Edits to a minibinder against a bacterial DUF2769 domain-containing protein

The target was a bacterial DUF2769 domain-containing protein.

Target sequence: MPKVAFSKENIGKCLCGECPVQVQSTCAKEKYAEAQKVQGMPTPEQVPGLYCSSGKATCQDLRWVEHCLCPGCLVWAENSLKTNHYCSRGSADQSE

Starting binder sequence: DDEDERMLRNFHRHYGGMSSRSFRRLLRAFRRFKRNPSERNLRRLRRASDREMFRLIIVLLRRRFRNPHFRRLVRLFQ

Structure prediction before any mutation:
């Protein structure tokens, strides 16, 4: 079982959509637009977020130098995560 | 106390960008803004926050507070 569940609840709590690392990414914006059309539970590939659960982002235009918001995220707190930038480092299982 | 304040506290603990005294001052300003959302109180909150903390605060205000007055004020500081 992954340390962070890939669930509807955790998707809703995730701050990645507004994180400085990702907020200006054209790739991520397109995924958000497409994800809004998904009925039911989206796949990890369809969600531009919750990388602490699903692993590295596939978008190549993220701004890795920007400050990560994960330590202020409820998913991070509830799952006792310890690092940041899961979008570039991999999931919590892979990087912690 | 509440969920948003816990998020700010965890962020402060992790990055360590503010002294404990400065962070307590920030929390007081945050509570004041929640009680009385105004441009003046938002400016006070911004002055009490470092850059990265204020970015988190703006994100939290947009997502967690559905008051239209909050959202209008927050857009002025983007």
């Amino acid at each position: 079982m992954p340390k962070v569940a890939f669930s509807k609840e955790n998707i809703g709590k995730c701050l990645c959509g507004e994180c400085p690392v990702q907020v200006q990414s054209t790739c991520a914006k397109e995924k958000y637009a497409e994800a809004q059309k998904v009925q039911g539970m989206p796949t990890p590939e369809q969600v531009p977020g919750l990388y602490c659960s699903s692993g590295k982002a596939t978008c190549q235009d993220l701004r890795w130098v920007e400050h990560c918001l994960c330590p202020g995220c409820l998913v991070w707190a509830e799952n006792s995560l310890k690092t940041n930038h899961y979008c570039s480092r991999g999931s919590a299982d892979q990087s912690e | 106390d509440d969920e948003d304040e816990r998020m700010l506290r965890n962020f402060h603990r992790h990055y360590g960008g503010m002294s404990s005294r400065s962070f307590r001052r920030l929390l007081r300003a945050f509570r004041r803004f929640k009680r009385n959302p105004s441009e003046r109180n938002l400016r006070r909150l911004r002055r009490a926050s470092d850059r990265e903390m204020f970015r988190l605060i703006i994100v939290l205000l947009r997502r967690r507070f559905r008051n239209p007055h909050f959202r209008r004020l927050v857009r002025l500081f983007q």

All structures and binding effects described here were computed rather than measured, and remain predictions.

The first variant, binder edits Asn10Tyr and Phe11Asn, ranked far lower than the starting design. In helix 1, Asn10 had rested against target Trp76, and Phe11 against target His67, Leu69, Pro71 and Gly72. The variant could not be placed reliably, so the cause was uncertain, though a small polar asparagine would plausibly cover that largely nonpolar patch poorly.

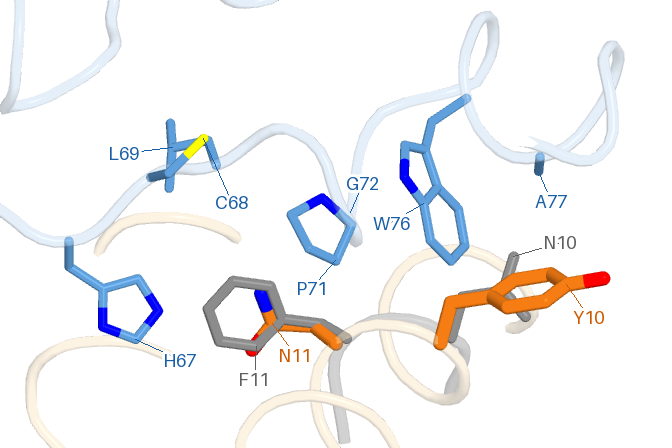
Phe11Asn and Asn10Tyr near target Leu69, Pro71 and Trp76, with old side chains gray, new ones orange and target residues blue. Throughout, dashed lines are the polar contacts of just the one model drawn; the text follows the consensus of the predictions, so the two can differ.

Phe11Tyr with Leu26Met came out about level, so the starting design remained the current lead. Tyr11 kept the contacts with target Leu69, Pro71 and Gly72 and hydrogen-bonded to His67, suggesting that either aromatic ring fitted. Position 26, in helix 2, stayed clear of the target.

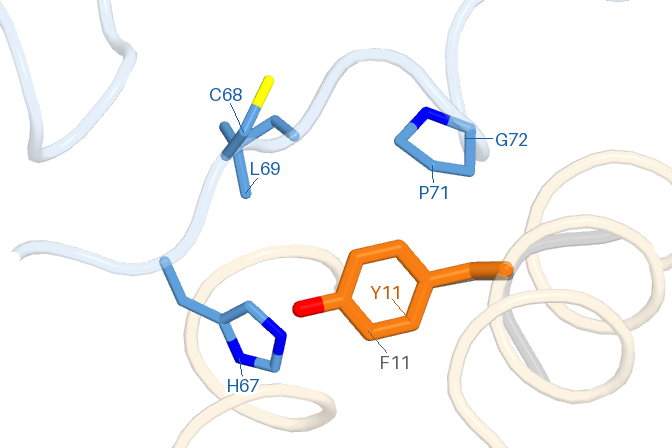
Phe11Tyr beside target His67, Leu69, Pro71 and Gly72.

Arg6Tyr with Arg63Asp was computed to be unfavorable. In helix 4, Arg63 had hydrogen-bonded to the backbone of target Gly12 and Cys14, touched Leu15 and formed a salt bridge with Glu18. Asp63 kept none of this, and Glu18 may have repelled it. New contacts, from Tyr6 to target Ala77 and binder Arg51 to target Glu66, evidently did not compensate.

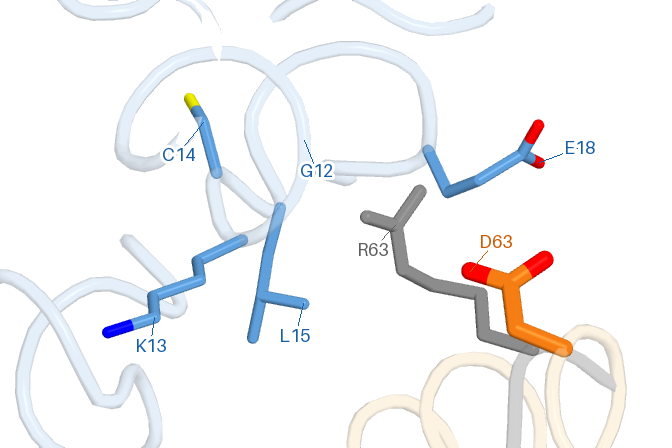
Arg63Asp near target Gly12, Cys14, Leu15 and Glu18.

Arg63Gln alone left the ranking essentially unchanged and was not adopted. Glutamine retained the hydrogen bond to the target Cys14 backbone, while binder Leu60 picked up target Leu15. A neutral hydrogen-bond donor thus appeared sufficient here, even without the salt bridge.

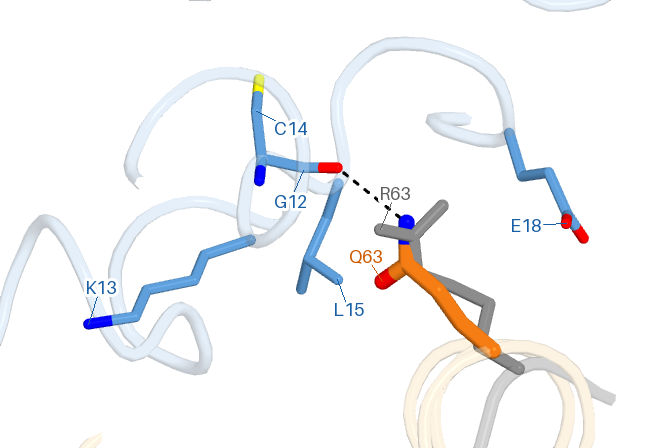
Arg63Gln near target Gly12, Cys14, Leu15 and Glu18.

Tyr15Phe with Val59Thr came out behind in the prediction. Phe15, in helix 1, still lay against target His67 and Pro71 but lacked the hydroxyl that had bonded to the Cys68 backbone. Thr59, in helix 4, kept target Glu18 and added Leu69. The lost hydrogen bond was a likely cost, although a polar threonine beside leucine may also have contributed.

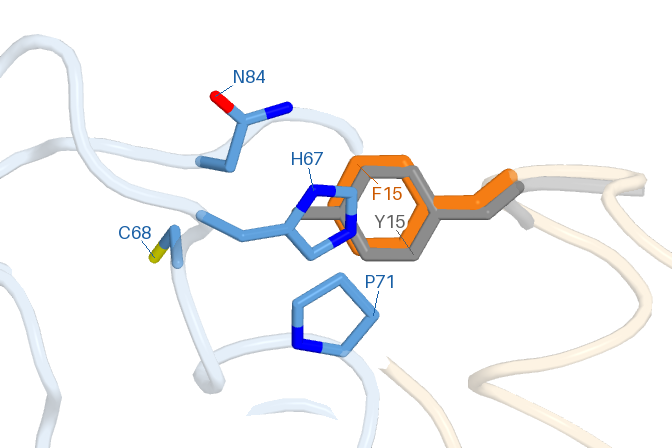
Tyr15Phe beside target His67, Cys68 and Pro71.

The variant carrying Leu56Ile and Arg62Lys, both in helix 4, was expected to be a much weaker binder. Ile56 kept target Gly72 and added Leu69, but binder Phe11 lost Gly72, and Lys62 failed to maintain the arginine's salt bridge with target Glu18. Either altered packing or the missing charge pair could have been responsible.

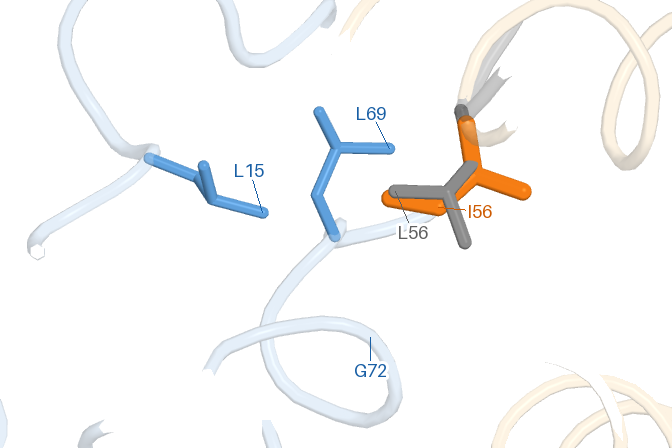
Leu56Ile near target Leu15, Leu69 and Gly72.

Arg6Lys with Tyr15Ile was far inferior by the score. Neither residue at position 6 held the target, whereas Ile15 gave up the tyrosine's contacts with target His67, Cys68 and Pro71. Binder His14 also lost target Thr83 and Asn84, and binder Arg63 its salt bridge. The tyrosine may therefore have steadied the wider interface.

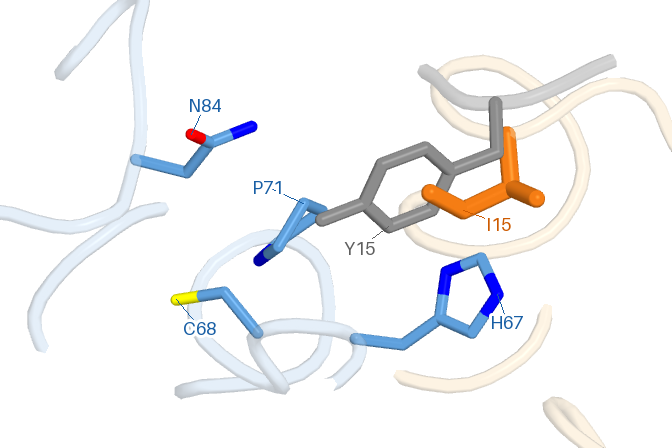
Tyr15Ile near target His67, Cys68 and Pro71.

Met7Tyr with Leu56Val ranked far lower. Met7, in helix 1, had lain along target Gly72, Cys73 and Leu74, and Leu56 had also met Gly72. No dependable binding arrangement emerged. A rigid ring may have crowded this surface, or the shorter valine may have failed to reach it.

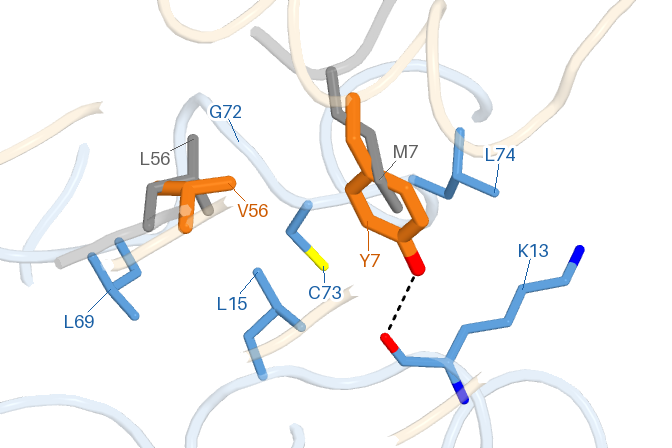
Met7Tyr and Leu56Val near target Gly72, Cys73 and Leu74.

Arg51Ser with Val59Tyr was computed to be strongly unfavorable. In the current lead, Arg51 had no persistent target contact, while Val59 sat against target Glu18. The variant's position on the target was again unresolved, leaving crowding by the large tyrosine as only a conjecture.

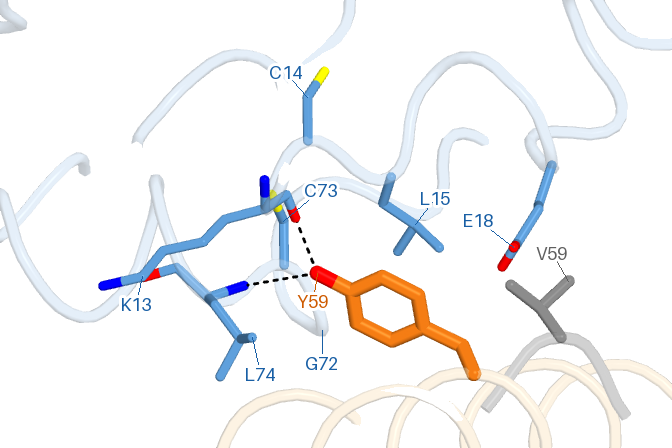
Val59Tyr near target Leu15, Glu18 and Gly72.

Glu3Val came out ahead in the prediction and became the current lead. Glu3, early in helix 1, had leaned on target Leu74. Valine only grazed that residue, while binder Met7 gained target Ala77. Removing a charge beside a hydrophobic side chain may have helped, since valine itself added little contact.

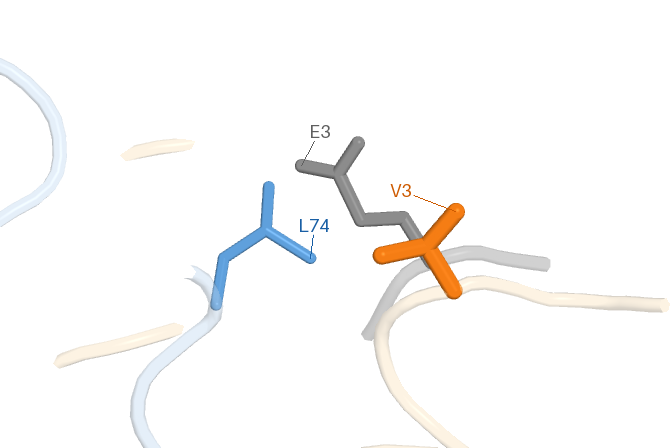
Glu3Val beside target Leu74.

Met7Leu with His14Trp, added to that design, was superior by the score and was carried forward. Leu7 kept target Gly72, Cys73 and Leu74 but lost Ala77. His14, in helix 1, had touched target Pro71 and Thr83 and hydrogen-bonded to Asn84; Trp14 gave up that bond but spread across Pro71, Trp76, Lys82, Thr83 and Asn84. Broader burial by the indole was a plausible explanation, though neither edit was tested alone.

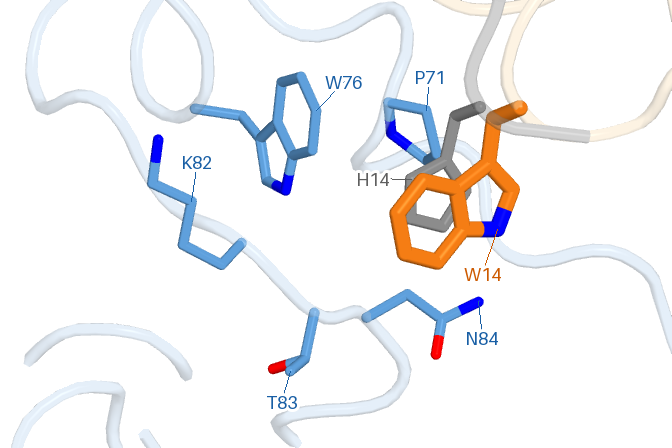
His14Trp among target Pro71, Trp76, Lys82, Thr83 and Asn84.

Leu56Ala ranked far lower than the current lead. The leucine's contact with target Gly72 disappeared, and alanine only brushed Leu69. Because glycine has no side chain, the binder probably had to supply the bulk at this spot. This single edit showed that a seemingly modest contact could matter greatly.

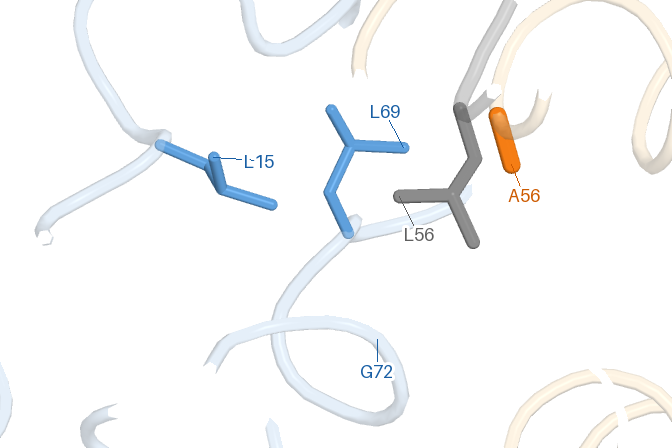
Leu56Ala near target Leu15, Leu69 and Gly72.

Glu52Asp with Leu56Lys came out far behind in the prediction. The shorter Asp52, in helix 4, scarcely reached target His67, which Glu52 had contacted. Lys56 hydrogen-bonded to His67 and touched Leu69 but left Gly72. Binder Asn10 shifted from target Trp76 to Pro71, which binder Tyr15 lost. A charged residue apparently made a poor substitute for leucine, although Asp52 may have shared the cost.

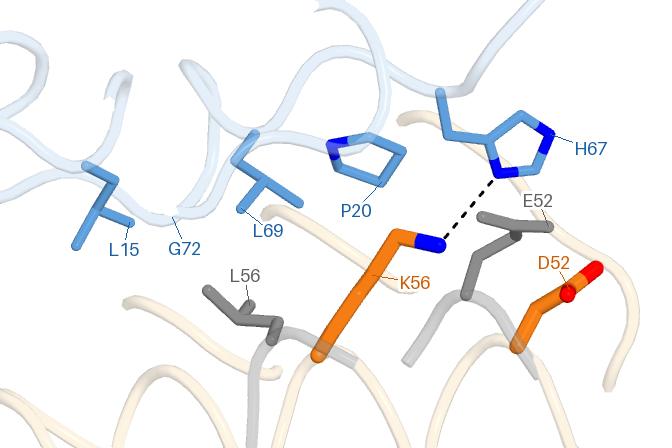
Leu56Lys and Glu52Asp near target His67, Leu69 and Gly72.

With Asn10Met and Trp14Thr, the design was expected to be a far weaker binder. Met10 preserved the contact with target Trp76, but Thr14 retained only Pro71 from the tryptophan's broad footprint. The loss was consistent with a preference for a large ring at position 14.

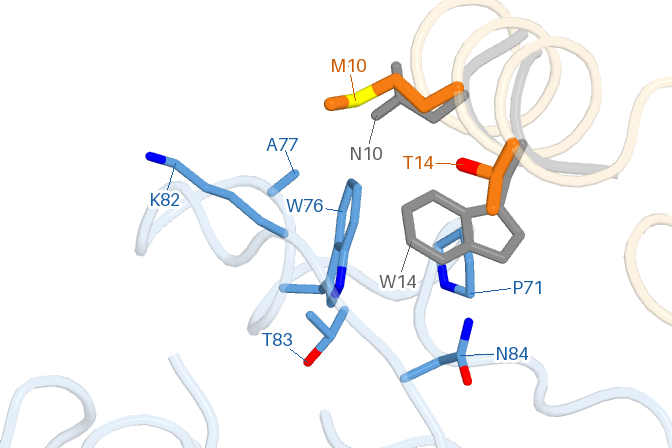
Trp14Thr and Asn10Met near target Pro71, Trp76 and Thr83.

Asn10His with Arg55Ala was much inferior by the score. His10 only skimmed target Pro71, Trp76 and Ala77, where asparagine had sat steadily on Trp76. In helix 4, Ala55 nearly lost target Pro20, which the long arginine had reached, and binder Val59 lost target Leu15. Loosening on both helices probably contributed.

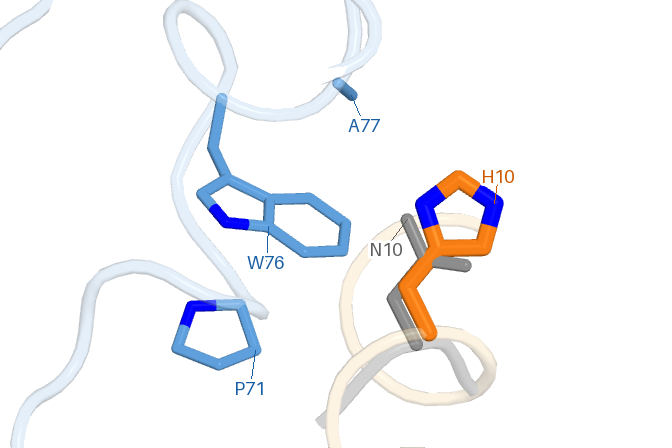
Asn10His near target Pro71, Trp76 and Ala77.

Val59Ala with Asn67Thr was computed to be favorable and became the current lead. Ala59 stayed against target Glu18 but dropped the valine's contact with Leu15, while binder position 67, in a loop, remained off the interface. The contacts did not explain the gain; a smaller residue at 59 may have let helix 4 settle more comfortably.

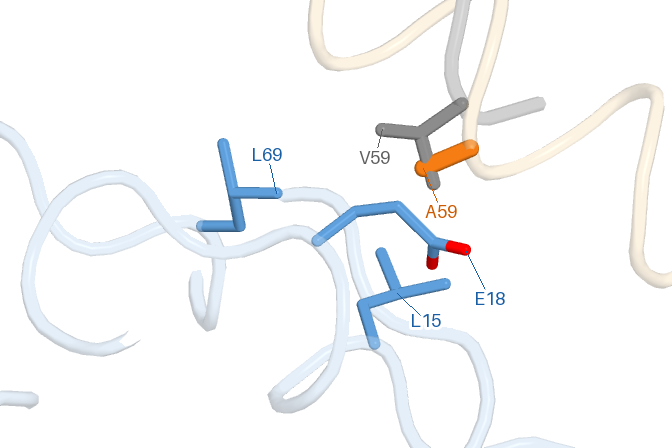
Val59Ala near target Leu15, Glu18 and Leu69.

That variant was the best overall, combining Glu3Val, Met7Leu, His14Trp, Val59Ala and Asn67Thr. It ranked far higher than the starting design, and its interface was predicted with confidence.

Final binder sequence: DDVDERLLRNFHRWYGGMSSRSFRRLLRAFRRFKRNPSERNLRRLRRASDREMFRLIIALLRRRFRTPHFRRLVRLFQ

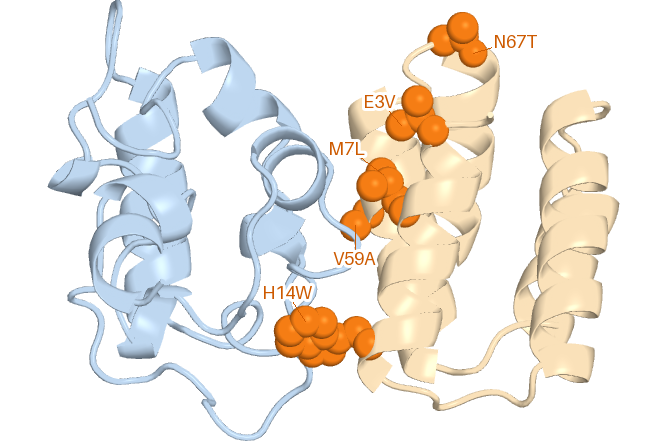
The final complex, with the target pale blue, the binder pale orange and side chains that differ from the start as orange spheres.

Against this target, the predictions favored nonpolar and aromatic cover from binder helix 1: leucine at 7 against target Gly72 and Leu74, phenylalanine or tyrosine at 11 over Leu69 and Gly72, and tryptophan at 14 across Pro71, Trp76 and Lys82 to Asn84. They also favored tyrosine at 15, bonded to the target Cys68 backbone, valine over glutamate at 3, and keeping Asn10 beside target Trp76.

On helix 4, the predictions favored leucine at 56 against target Gly72, a small residue at 59, arginine at 62 paired with target Glu18, and arginine or glutamine at 63 bonded to the target Cys14 backbone. Long side chains at 52 and 55 reached target His67 and Pro20. Every variant that replaced Leu56 fared much worse, and small residues at 11 or 14, isoleucine at 15, tyrosine at 7 or 59 and aspartate at 63 also appeared best avoided. Most of these preferences came from paired edits and were less certain than those for Val3 and Leu56.